A nanobody against Pseudomonas CsrA

The target is the Pseudomonas carbon storage regulator CsrA, possibly one domain of it: MGYLVKNFSSGQSVSITLAEDADCLELAKRMAGTGIRINTIKAKASNARIGFHAPAGLTPKKHYDDHLREGFLALTRKVDEAICITIQPWADPQAALLSLKREGIWVVFFGPHNGGIKLLIQAPQELLVLREELVR

The starting binder is a 116-residue nanobody: EVQLVESGGGQVETGGSLRLSCQASGSISNFQQLAWFRQRPGKEREFVATISNAGGRITYGSSVKGRFTISRDNAKSTVYLQMNSLKPEDTAVYYCYAYSPDRISWGQGTQVTVSS

The site on CsrA combines strand residues Leu73, Leu75 and Leu128 to Arg131 with loop residues Gln88, Pro89, Trp90 and Gln125. The nanobody's CDR3 lies against the strands, while its framework residues Phe37 and Phe47 join CDR1 and CDR2 around the target's Trp90.

Numbering is sequential along each chain, with no antibody scheme, and residues belong to the nanobody unless assigned to CsrA or the target. Every structure and binding outcome here comes from computation rather than experiment. Each mutant is compared with the parent, the best design so far.

The first mutant changes threonine 50 to valine, in CDR2, where the threonine packs against the target's Trp90. It is a better predicted binder and becomes the parent. Val50 keeps that packing, and Gln33 gains hydrogen bonds to CsrA's Gln88, Trp90 and the backbone of Gln125. Replacing a hydroxyl with a methyl probably suits the indole surface and may help Gln33 settle.

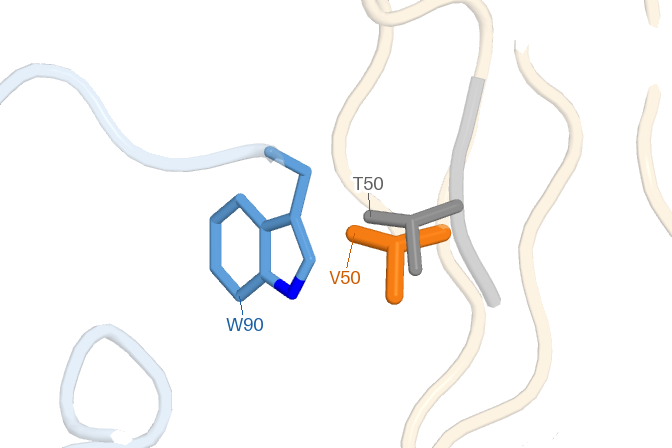
Threonine 50 to valine beside CsrA Trp90, with the old side chain gray, the new one orange and target residues blue. These views use one predicted model apiece and draw its polar contacts as dashes; the text goes by what most predictions agree on, which may be fewer bonds.

Proline 101 to leucine alters a CDR3 residue that packs on the target's Leu73 and Leu75 and shares a backbone hydrogen bond with its Arg131. Computed binding goes down sharply, and no reliable pose emerges. Leucine is also hydrophobic, so the proline's compact shape or its restraint of the backbone is probably what matters.

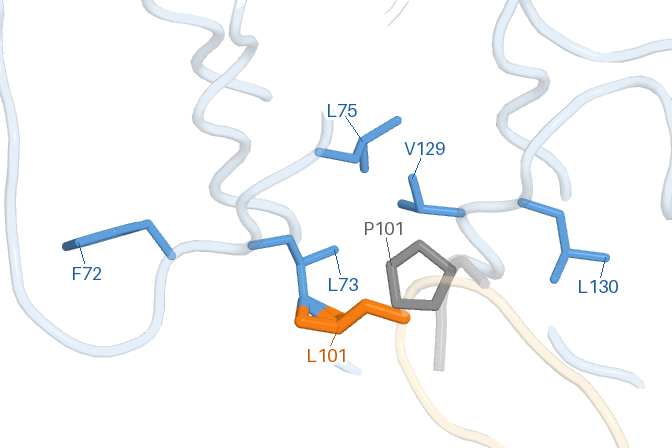
Proline 101 to leucine, with CsrA Leu73, Leu75 and Val129.

In CDR1, glutamine 33 to serine shortens the side chain that packs on CsrA's Trp90 and hydrogen bonds to its Gln88, Trp90 and Gln125 backbone. The mutant is predicted to bind worse. Ser33 only grazes the target's Gln88 and Trp90, apparently lacking the reach to bond with them.

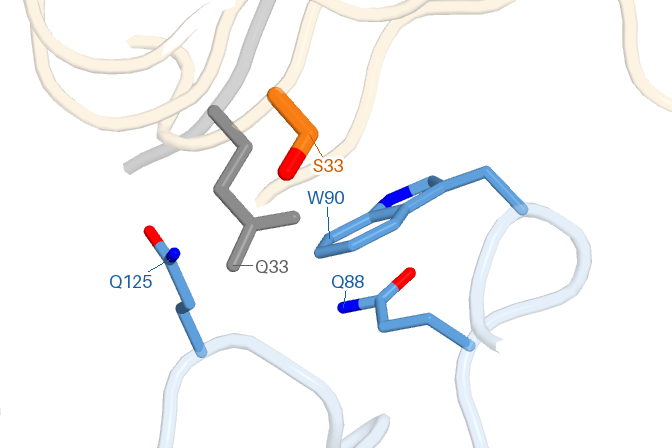
Glutamine 33 to serine, with CsrA Gln88, Trp90 and Gln125.

One mutant combines glutamine 33 to leucine, valine 50 to proline and tyrosine 99 to serine. Gln33 and Val50 both meet the target's Trp90, while Tyr99 in CDR3 packs on its Gln88, Leu128 and Val129 and bonds to the Val129 backbone. The combination scores far below the parent.

Leu33 still packs on CsrA's Trp90 but loses the hydrogen bonds, Pro50 touches its Gln125 instead of Trp90, and Ser99 only bonds to its Gln88. Gln32 gains contacts with the target's Leu127 and Val129, while Phe37 loses target Pro89 and Asp102 loses part of its hold on target Arg131. The interface seems to shift, and no single mutation can be blamed.

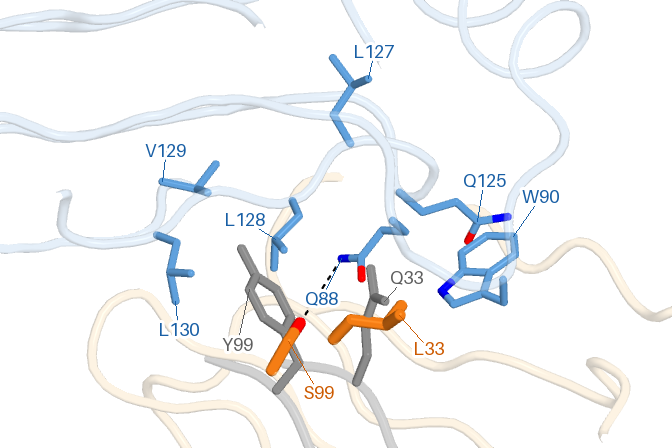
Tyrosine 99 to serine and glutamine 33 to leucine, with CsrA Gln88, Trp90 and Val129.

Aspartate 102 to glycine removes a CDR3 side chain from a residue that meets CsrA's Arg131 through a salt bridge, packing and a backbone hydrogen bond. This is a much poorer predicted binder, with no dependable placement on the target. Losing the charge pair and loosening the loop could both contribute.

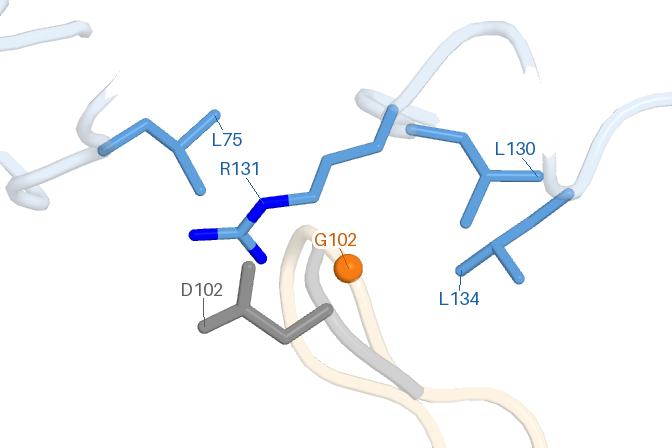
Aspartate 102 to glycine, with CsrA Leu130 and Arg131.

Glutamine 33 to asparagine takes one methylene out of the side chain linking the target's Gln88, Trp90 and Gln125. The mutation is expected to hurt. Asn33 keeps the contacts with CsrA's Gln88 and Trp90 but misses its Gln125 backbone, which suggests that the amide needs glutamine's full length.

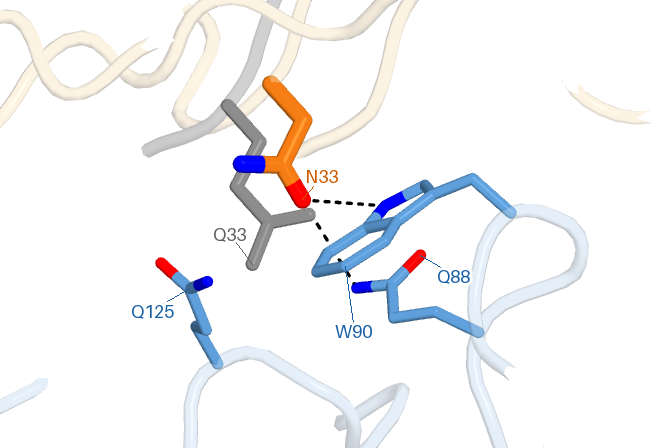
Glutamine 33 to asparagine, with CsrA Gln88, Trp90 and Gln125.

Tyrosine 97 to phenylalanine affects a CDR3 residue that packs on the target's Pro89 and hydrogen bonds to its Gln88. Computed binding goes down. The ring still rests on CsrA's Pro89, so the missing hydroxyl and its hydrogen bond are the likely cause.

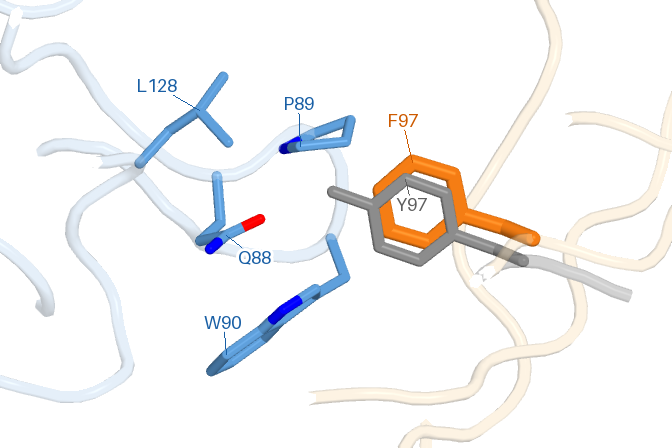
Tyrosine 97 to phenylalanine, with CsrA Gln88 and Pro89.

Glutamine 33 to arginine puts a longer, positive side chain in place of the amide that bonds to CsrA's Gln88, Trp90 and Gln125. The mutant is predicted to bind far worse, and its pose is uncertain. Arginine may be too large for this space, and its side chain cannot accept hydrogen bonds as an amide can.

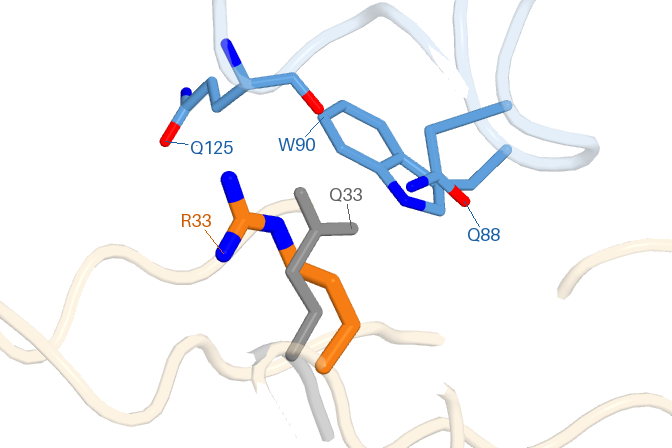
Glutamine 33 to arginine, with CsrA Gln88, Trp90 and Gln125.

Serine 52 to proline, arginine 57 to histidine and proline 101 to aspartate come together. In the parent's CDR2, Ser52 hydrogen bonds to the target's Gln125 and Arg57 brushes it, while Pro101 rests on the target's Leu73 and Leu75. The mutant scores far below the parent. It has no trustworthy pose, so contacts cannot separate the effects of the mutations.

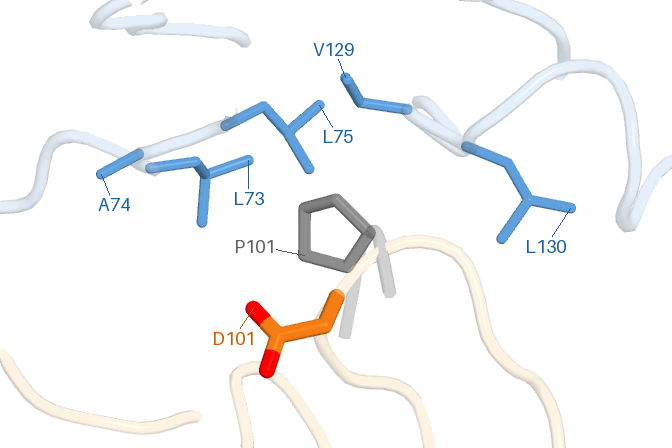
Proline 101 to aspartate, from the combined mutant laid onto the parent's pose, with CsrA Leu73 and Leu75.

Proline 101 to aspartate also appears alone, replacing the ring that sits on CsrA's Leu73 and Leu75. Computed binding falls steeply, again without a reliable pose, so this mutation could by itself account for the preceding result. A charge is a poor match for leucines, and the similar outcome with Leu101 suggests that losing the ring matters too.

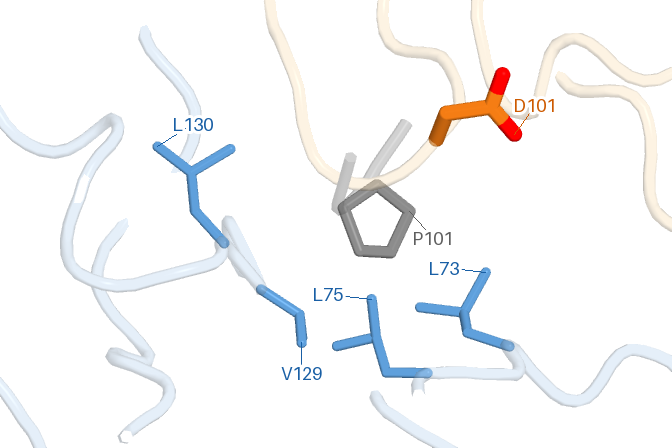
Proline 101 to aspartate, laid onto the parent's pose, with CsrA Leu73, Leu75 and Val129.

Serine 100 to glutamate changes a CDR3 residue that has only a faint contact with the target's Leu130. The result is a much poorer predicted binder. Glu100 finds no lasting partner, and Gln32, Tyr99 and Pro101 lose their packing on CsrA's Leu73, Val129 and Leu75 respectively. The larger, charged side chain may disturb how the loop sits.

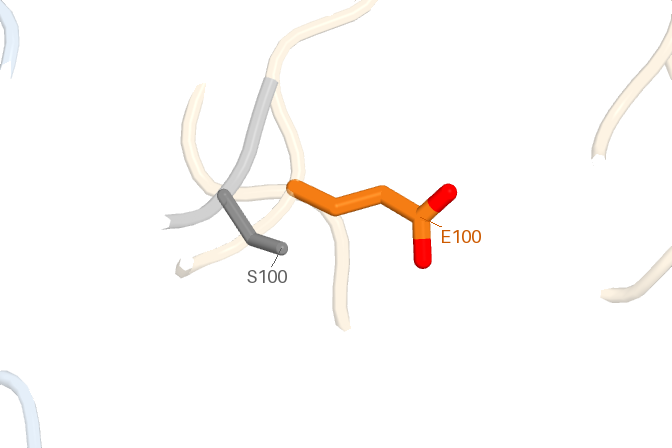
Serine 100 to glutamate, with no target residue close enough to be drawn.

Tyrosine 99 to histidine shrinks the ring lying against CsrA's Gln88, Leu128 and Val129. This mutant is predicted to bind worse. His99 keeps the bond to the target's Val129 backbone and packs on its Leu128 and Leu130, while Thr59 gains target Trp90 and Pro101 gains target Val129. However, Tyr97 loses CsrA's Gln88 and Pro89, and Phe37 loses its Trp90. These losses among neighbors may explain the decline.

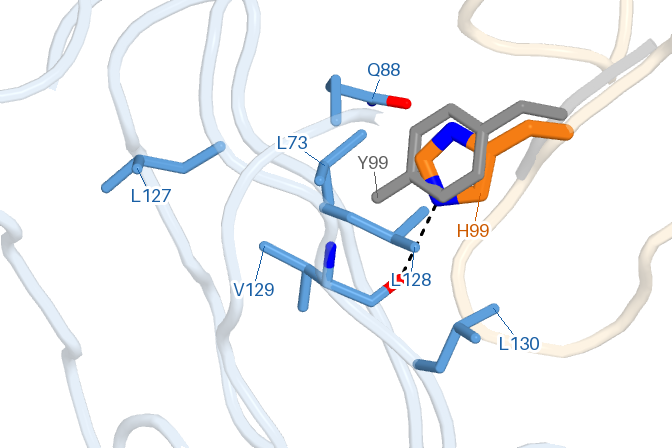
Tyrosine 99 to histidine, with CsrA Gln88, Leu128, Val129 and Leu130.

Isoleucine 104 to tyrosine enlarges a CDR3 side chain that packs on the target's Leu128 and Leu130. The mutation is expected to hurt badly. Tyr104 retains only CsrA's Leu130, and although Pro101 gains target Val129, Ser52 loses its bond to target Gln125. A long, flat ring probably fits these leucines less well than a branched aliphatic group.

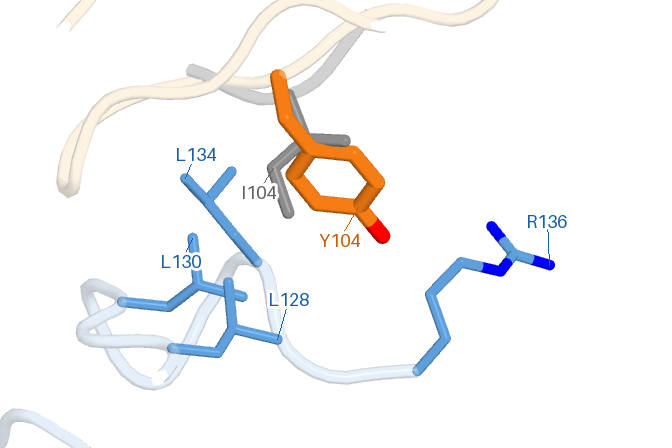
Isoleucine 104 to tyrosine, with CsrA Leu128 and Leu130.

Another mutant carries valine 50 to aspartate, tyrosine 99 to arginine and serine 100 to phenylalanine. The old residues respectively pack on CsrA's Trp90, lie along its Gln88, Leu128 and Val129, and skim its Leu130. Computed binding drops a long way, and no convincing pose is found. New charges beside nonpolar surfaces and extra bulk in the loop are plausible causes, but none is isolated.

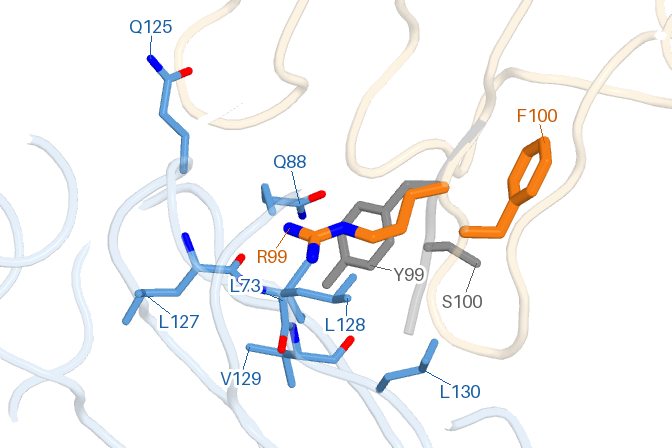
Tyrosine 99 to arginine and serine 100 to phenylalanine, laid onto the parent's pose, with CsrA Gln88, Leu128 and Leu130.

Glutamine 32 to asparagine shortens a CDR1 side chain that packs on the target's Leu73. It scores above the parent and is carried forward with Val50. Asn32 makes the same contact, so the contacts do not explain the gain.

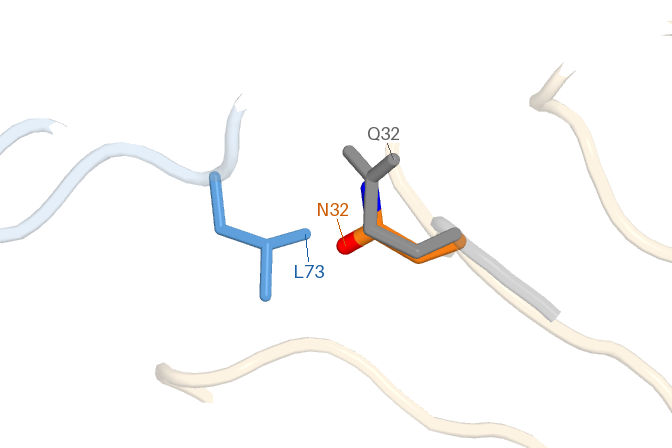
Glutamine 32 to asparagine, with CsrA Leu73.

Serine 52 to alanine, alanine 54 to isoleucine and tyrosine 99 to proline are made together. Ser52 hydrogen bonds to CsrA's Gln125, Ala54 in CDR2 has no stable contact, and Tyr99 packs on the target's Gln88 and Leu128 to Leu130 while bonding to its Val129 backbone. The mutant is a far better predicted binder, and all three mutations are kept.

Ala52 now packs on the target's Gln125, Ile54 reaches its Glu70, and Pro99 only grazes its Gln88 and Leu128. Asn30 gains a hydrogen bond to CsrA's Ala74 backbone, and Arg57 gains hydrogen bonds to its Gln125. Gln33 gives up its bond to target Gln88 and its packing on target Trp90. Broader CDR2 contact and a stiffer CDR3 may outweigh the losses, though no mutation can take the credit alone.

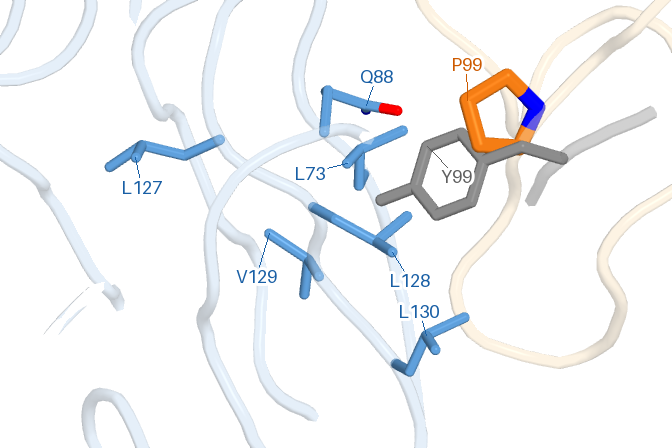
Tyrosine 99 to proline, with CsrA Gln88, Leu128 and Val129.

This design is the best overall, with Asn32, Val50, Ala52, Ile54 and Pro99. It is predicted to bind far better than the start, through a confidently modelled interface: EVQLVESGGGQVETGGSLRLSCQASGSISNFNQLAWFRQRPGKEREFVAVIANIGGRITYGSSVKGRFTISRDNAKSTVYLQMNSLKPEDTAVYYCYAPSPDRISWGQGTQVTVSS

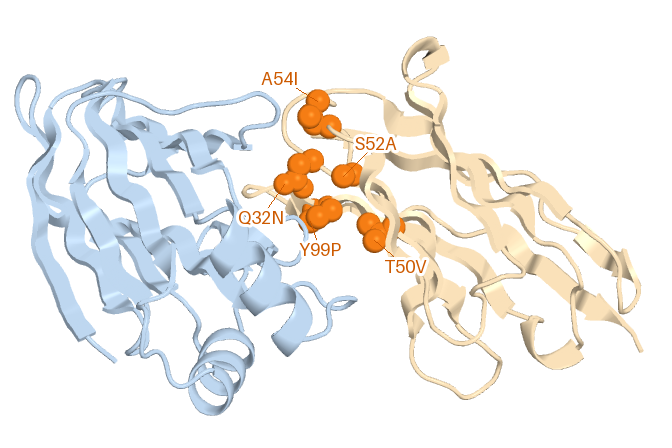
The whole final complex, with CsrA pale blue, the nanobody pale orange and side chains that differ from the start as orange spheres.

Around CsrA's Pro89 and Trp90, the predictions favor nonpolar packing from Phe37, Phe47 and Val50, supported by specific polar groups. These are the Tyr97 hydroxyl for target Gln88 and a full-length Gln33 for target Trp90 and the Gln125 backbone. Along the target's strands, they favor the Pro101 ring on Leu73 and Leu75, an acidic Asp102 near Arg131, an aliphatic Ile104 on Leu130, and Asn32 over glutamine beside Leu73.

Ala52, Ile54 and Pro99 are favored as a set, so an aromatic ring at 99 is not required in that context. In the final model, Arg57 also forms salt bridges with CsrA's Glu103 and Glu126, despite lying near its like-charged Arg102. The predictions argue against replacing Pro101, stripping the side chain from 102, shortening or charging 33, removing the hydroxyl at 97, and placing glutamate at 100 or tyrosine at 104.